User: The target is the SRCR domain of a scavenger receptor cysteine-rich domain superfamily protein from Patiria pectinifera: VRLVGGNTHIEGRVEVFNNGQWGSICPESWDAKDAEVACRQLGNYPLAEGDCCPQFPADVGVVLDNVVCTGNESRIQDCAHQDWGVVDCSGGQAAGAKCQ

The starting design is a 93-residue minibinder: SREADRAVRRMKREFPKKSKAIMAEMRALSRRKGASREEKKYFSQIGSLRDLILQLLELADRAGGALKERFLRVIRRNHRVIVRDVRIARRLA

Predicted structure:
Amino acid sequence: VRLVGGNTHIEGRVEVFNNGQWGSICPESWDAKDAEVACRQLGNYPLAEGDCCPQFPADVGVVLDNVVCTGNESRIQDCAHQDWGVVDCSGGQAAGAKCQ
Amino acid sequence: SREADRAVRRMKREFPKKSKAIMAEMRALSRRKGASREEKKYFSQIGSLRDLILQLLELADRAGGALKERFLRVIRRNHRVIVRDVRIARRLA
Repeated sequence: VRLVGGNTHIEGRVEVFNNGQWGSICPESWDAKDAEVACRQLGNYPLAEGDCCPQFPADVGVVLDNVVCTGNESRIQDCAHQDWGVVDCSGGQAAGAKCQ
Repeated sequence: SREADRAVRRMKREFPKKSKAIMAEMRALSRRKGASREEKKYFSQIGSLRDLILQLLELADRAGGALKERFLRVIRRNHRVIVRDVRIARRLA
């Protein structure tokens, strides 16, 4: 996982690596529990306090939809989600996270 | 909540049967001679959403508090998407 386009290296659009390429995540179902997992996966960072979750332009393709984490997962890929590439996502925005 | 518990148990009982019938109908439509790529895409998406909801119902059944409420919200939203997609697929057929 990586965070791109934020003010720091621990803030930005959440991107996941699959099949040799980075892709973004649809923000429709995205909330604080998912962002917690992303921050943990990035480097064991806690999620920043305050309103989750910033959205960013999707600049890369959206590759995951309906990511729904319990919060206990080690990686975003381990959360419930629709199959890679099965997305119905509009609006040109992608899920983001801010870690601390 | 007691309302969320009842809703999850009811849906866990009812959704597999109802959605199985929907999947059979959508499969038949997608295999029809002359079915468009768009029609076949709706079958794939509806199937993916069914699998997700089944998984989330199991997770929600075991969860409590706010987490159960969150899973239920996502389940309900995607169930509405299934209903919409089925209507569209039927019109395309």

Where do they meet?

Advisor: Binder helices 2 and 3 lie against a site made mostly of target loops, with hydrophobic V68, polar N66 and Q82, and acidic D31, D34 and D88. The structures and outcomes discussed here are computed predictions, plausible but not measured.

User: Binder R70, on helix 3, forms salt bridges with target D31 and D34, hydrogen-bonds to the S29 and C69 backbones, and touches V68. With R70->Y, is binding tightened or loosened?

Advisor: Greatly loosened, by the look of the prediction. The binder finds no reliable placement, probably because a neutral ring cannot pair with the two aspartates. The start remains the working design.

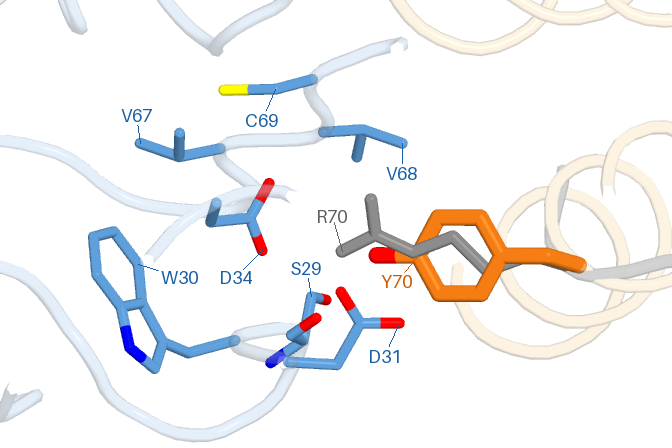
R70->Y overlaid on the earlier pose, with the old side chain gray, the new one orange and target residues, including D31 and D34, blue. These views use one predicted model apiece and draw its polar contacts as dashes; the text goes by what most predictions agree on, which may be fewer bonds.

User: True or false: R70->N, replacing that same salt-bridging arginine, would favor binding.

Advisor: False; it is predicted to disfavor binding heavily. Again no dependable pose emerges. Asparagine is polar, but presumably too short and lacking the necessary charge.

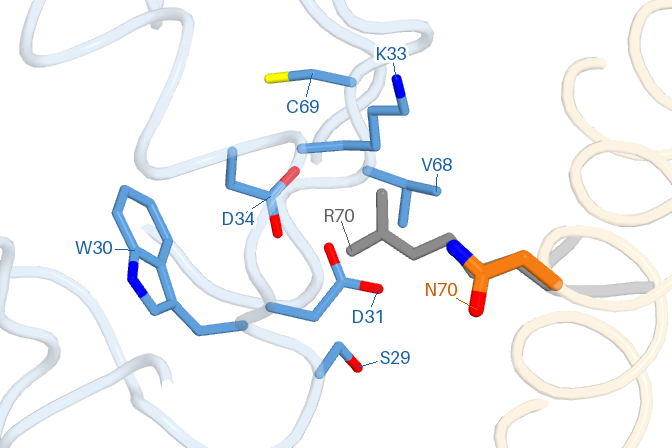
R70->N overlaid on the earlier pose, near target S29, D31 and D34.

User: Binder K41, on helix 2, has no lasting target contact. Which direction does affinity move with K41->L?

Advisor: Nowhere; predicted affinity stays put. Leucine does not engage the target either, and K41 stays.

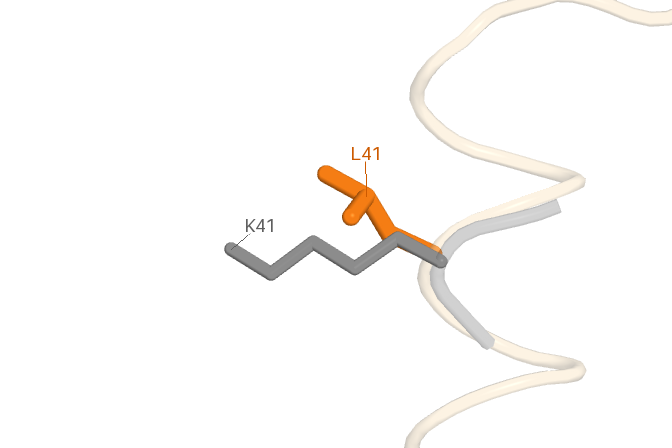
K41->L, with no target residue close enough to draw.

User: Binder R77, on helix 3, rests against target S29 and hydrogen-bonds to it. Does R77->H make the association less stable?

Advisor: No, modelled stability is about the same. Histidine hydrogen-bonds to target E28 instead, while binder L52 loses touch with target A80. The substitution is not kept.

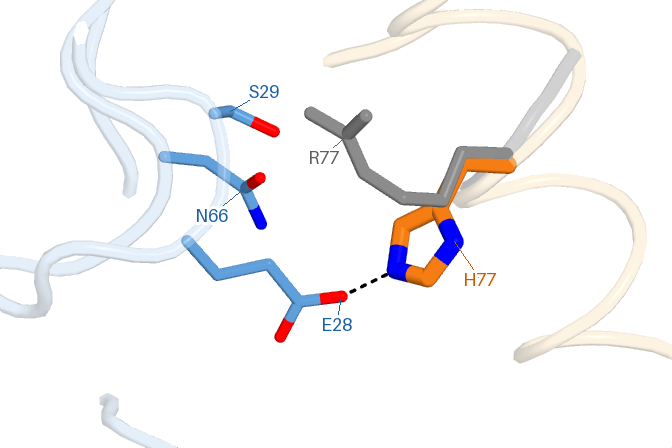
R77->H beside target E28, S29 and N66.

User: Binder E39, on helix 2, makes no consistent target contact. Does E39->F tighten or loosen binding?

Advisor: It tightens predicted binding, so F39 enters the working design. Phenylalanine makes no consistent contact either, leaving the gain unexplained.

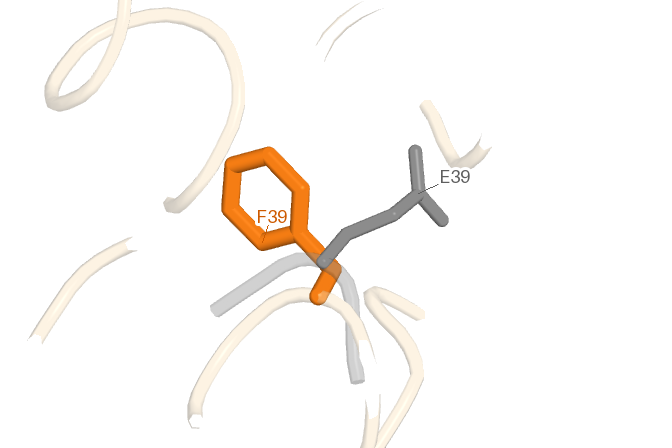
E39->F, with no target residue within drawing range.

User: Binder Q45, on helix 2, hydrogen-bonds to target Q82. True or false: relative to the working design, Q45->R would favor binding.

Advisor: False; it is expected to disfavor binding. Arginine reaches target V86 and forms a salt bridge with D88, but the Q82 bond goes, and binder S48 loses its contact with target V86. The longer side chain may disturb the local fit.

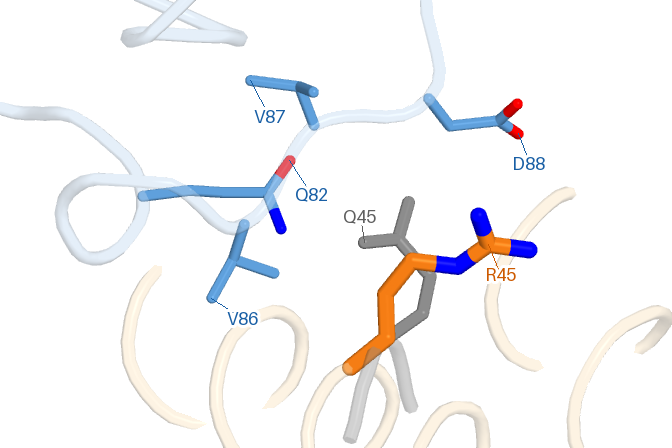
Q45->R among target Q82, V86 and D88.

User: Binder F71, on helix 3, lies against target V68 and T70. Which way does affinity move with F71->S?

Advisor: Sharply downward, in the prediction. Serine only grazes target V68, and binder R70 shifts a backbone hydrogen bond from target C69 to V67. Lost hydrophobic cover is the likely cause.

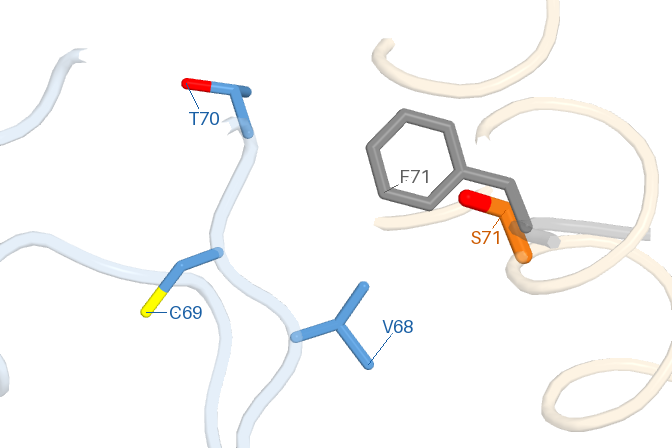
F71->S facing target V68, C69 and T70.

User: Binder L67, on helix 3, leans on target T70. Does L67->I make the association less stable?

Advisor: No, computed stability is similar, and L67 stays. Isoleucine just brushes target T70, while binder F71 gains contact with target C69, perhaps compensating.

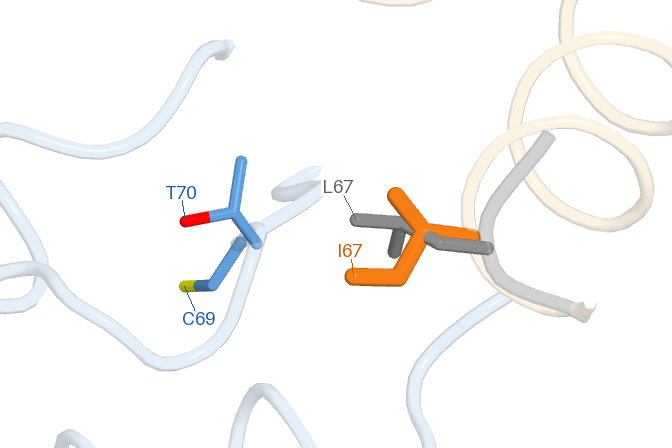
L67->I beside target C69 and T70.

User: In the working design, binder R77 now forms a salt bridge with target E28 and hydrogen-bonds to S29 and N66. With R77->N, is binding tightened or loosened?

Advisor: Seemingly neither, as modelled. Asparagine holds none of those contacts, suggesting that they add little net benefit, as is common for polar groups that water can also satisfy. R77 stays.

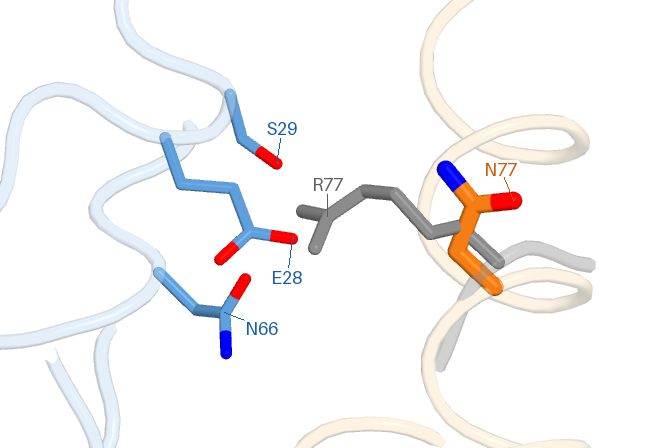
R77->N near target E28, S29 and N66.

User: True or false: F71->H, changing the binder's ring over target V68 and T70, would favor binding.

Advisor: False; predicted binding is far weaker. Histidine scarcely reaches either residue, and binder R70 loses its hold on target V68 and the S29 backbone. A smaller, more polar ring apparently cannot replace phenylalanine.

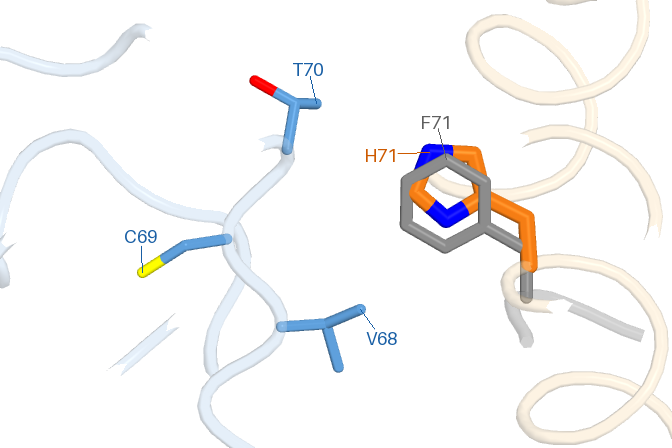
F71->H facing target V68, C69 and T70.

User: Binder R84, on helix 3, forms a salt bridge with target D88. Where does affinity go with R84->N?

Advisor: Downward, the model predicts. Asparagine makes no stable target contact, and binder L52 parts from target A80. The missing charge pair probably accounts for the decline.

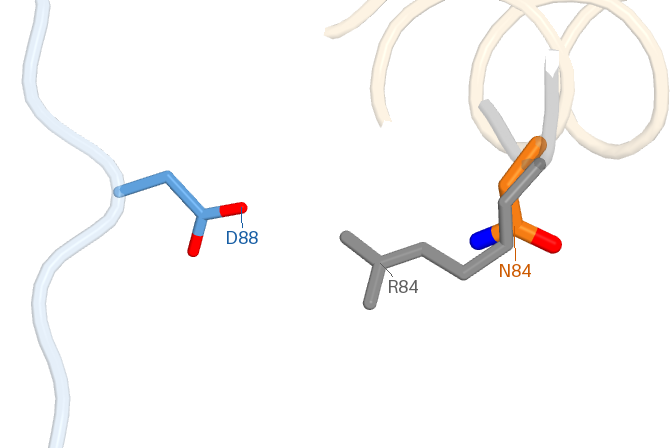
R84->N near target D88.

User: Does Q45->Y, replacing the binder glutamine that hydrogen-bonds to target Q82, make the association less stable?

Advisor: Yes, the modelled association is less stable. Tyrosine keeps that bond and lies against target Q82, V86 and D88, but binder S48 and L52 lose contact with target V86 and A80, respectively. As with arginine, extra bulk seems to cost the neighbors their fit.

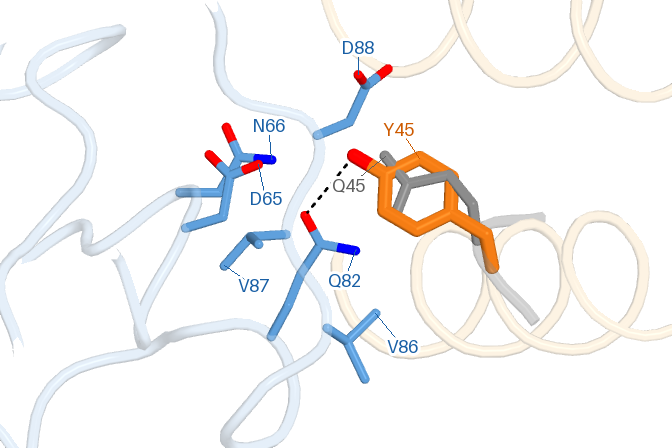
Q45->Y among target Q82, V86 and D88.

User: Binder R70 pairs with target D31 and D34. With R70->K, is binding tightened or loosened?

Advisor: Neither, going by the prediction, so R70 stays. Lysine retains both salt bridges and the bond to the target's C69 backbone. Set beside tyrosine and asparagine, this suggests that the essential feature is a positive charge on a long side chain.

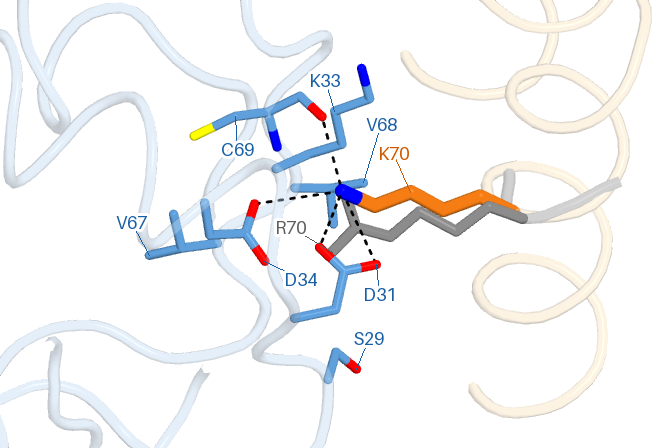
R70->K with target D31, D34 and C69.

User: Binder V81, on helix 3, has no regular partner on the target. True or false: V81->K would favor binding.

Advisor: True, as predicted, and K81 joins F39 in the working design. Lysine only skims target D88, so the benefit may come from longer-range attraction to that acidic area.

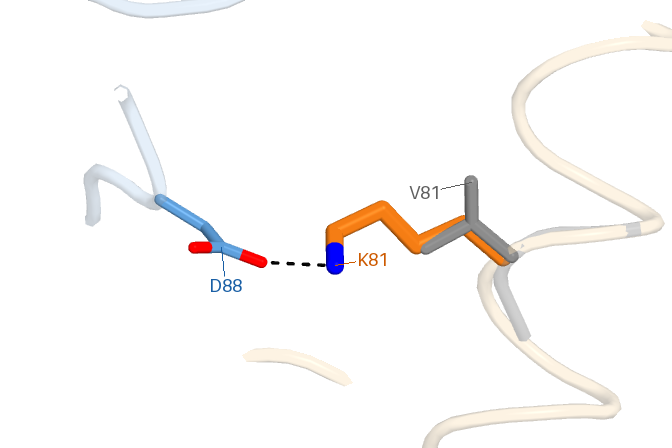
V81->K near target D88.

User: Which direction does affinity move with K81->H, replacing that binder lysine at the edge of target D88?

Advisor: Computed affinity moves downward, so K81 stays. The histidine makes just a glancing contact with target E28. Being mostly uncharged, it probably lacks lysine's attraction to the acids.

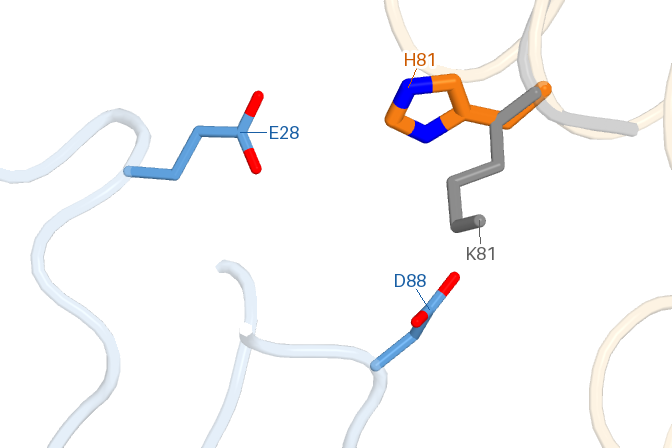
K81->H with target E28 and D88.

User: Binder D51, on helix 2, has no persistent target contact. Does D51->R make the association less stable?

Advisor: No, it is predicted to become more stable, and R51 enters the working design. Arginine forms a salt bridge with target D83. Reversing the charge may also relieve repulsion from this acidic surface.

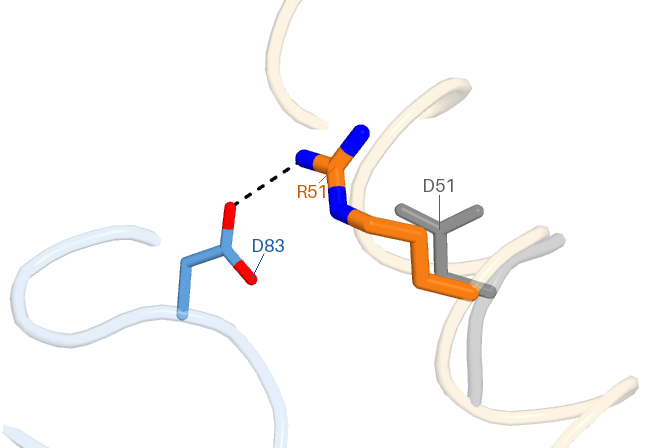
D51->R beside target D83.

User: Binder L56, on helix 2, sits against target V68. Is binding tightened or loosened with L56->H?

Advisor: Much loosened, in the model. Histidine still meets target V68, but binder Q45 loses its hydrogen bond to target Q82. A polar ring likely suits the valine poorly, even when the two touch.

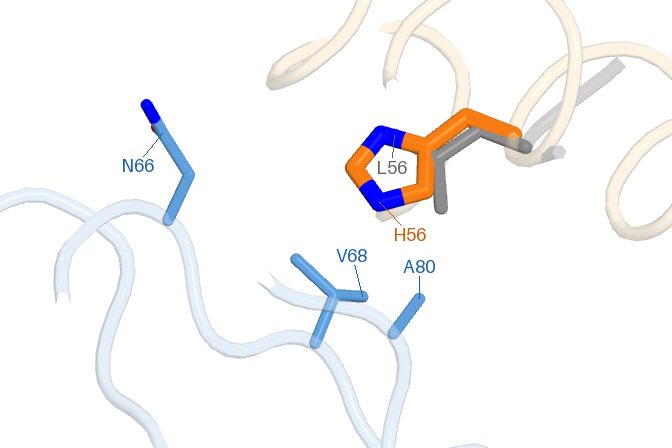
L56->H near target N66, V68 and A80.

User: Binder R13, on helix 1, does not steadily engage the target. True or false: R13->E would favor binding.

Advisor: False; binding is expected to be essentially unaffected, and R13 stays. Glutamate also finds no partner, suggesting that charge matters little this far from the site.

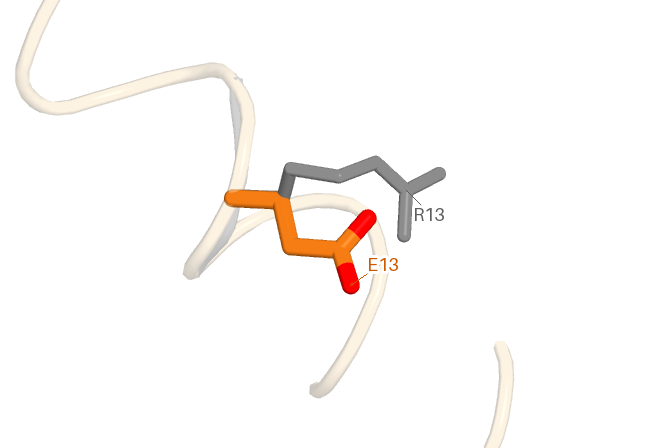
R13->E, with no target residue near enough to show.

User: Binder L67 rests on target T70. Which way does affinity move with L67->V?

Advisor: Predicted affinity holds about level, so L67 stays. Like isoleucine, valine hardly meets target T70, while binder F71 picks up target C69. The exact aliphatic shape seems unimportant here.

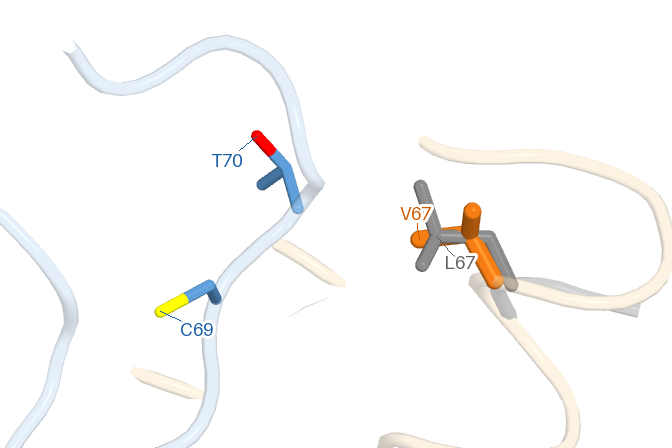
L67->V beside target C69 and T70.

User: Which design comes out best overall?

Advisor: The one carrying E39->F, D51->R and V81->K, which is predicted to bind far better than the start: SREADRAVRRMKREFPKKSKAIMAEMRALSRRKGASREFKKYFSQIGSLRRLILQLLELADRAGGALKERFLRVIRRNHRKIVRDVRIARRLA

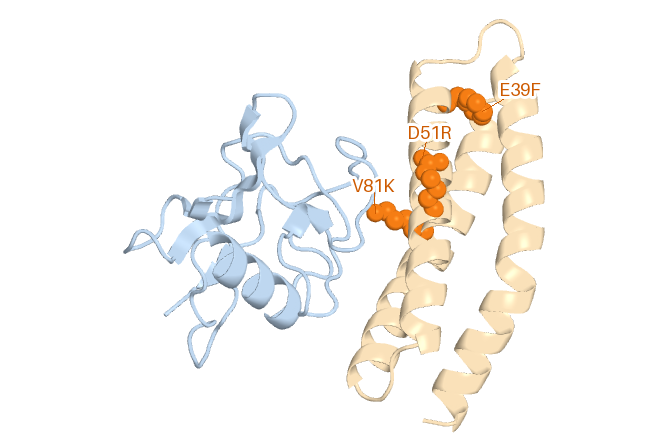
The final complex, with the target pale blue, the binder pale orange and side chains that differ from the start as orange spheres.

User: What does this target want from a binder?

Advisor: The predictions favor hydrophobic cover for target V68, flanked by positive charges facing the target's acids. Binder L56 and F71 supply the cover, while arginine or lysine at binder position 70 pairs with target D31 and D34. These positions are the most sensitive of those tried.

Around them, the predictions favor binder R51 opposite target D83, binder R84 and K81 near target D88, and binder Q45 bonded to target Q82. Binder F39 is also favored, though its contacts do not say why. Binder positions 13, 41, 67 and 77 tolerate the substitutions tried.

On the binder, the predictions argue against polar replacements at 56 and 71, loss of positive charge at 70, 81 or 84, and bulkier side chains at 45, even ones that add contacts of their own.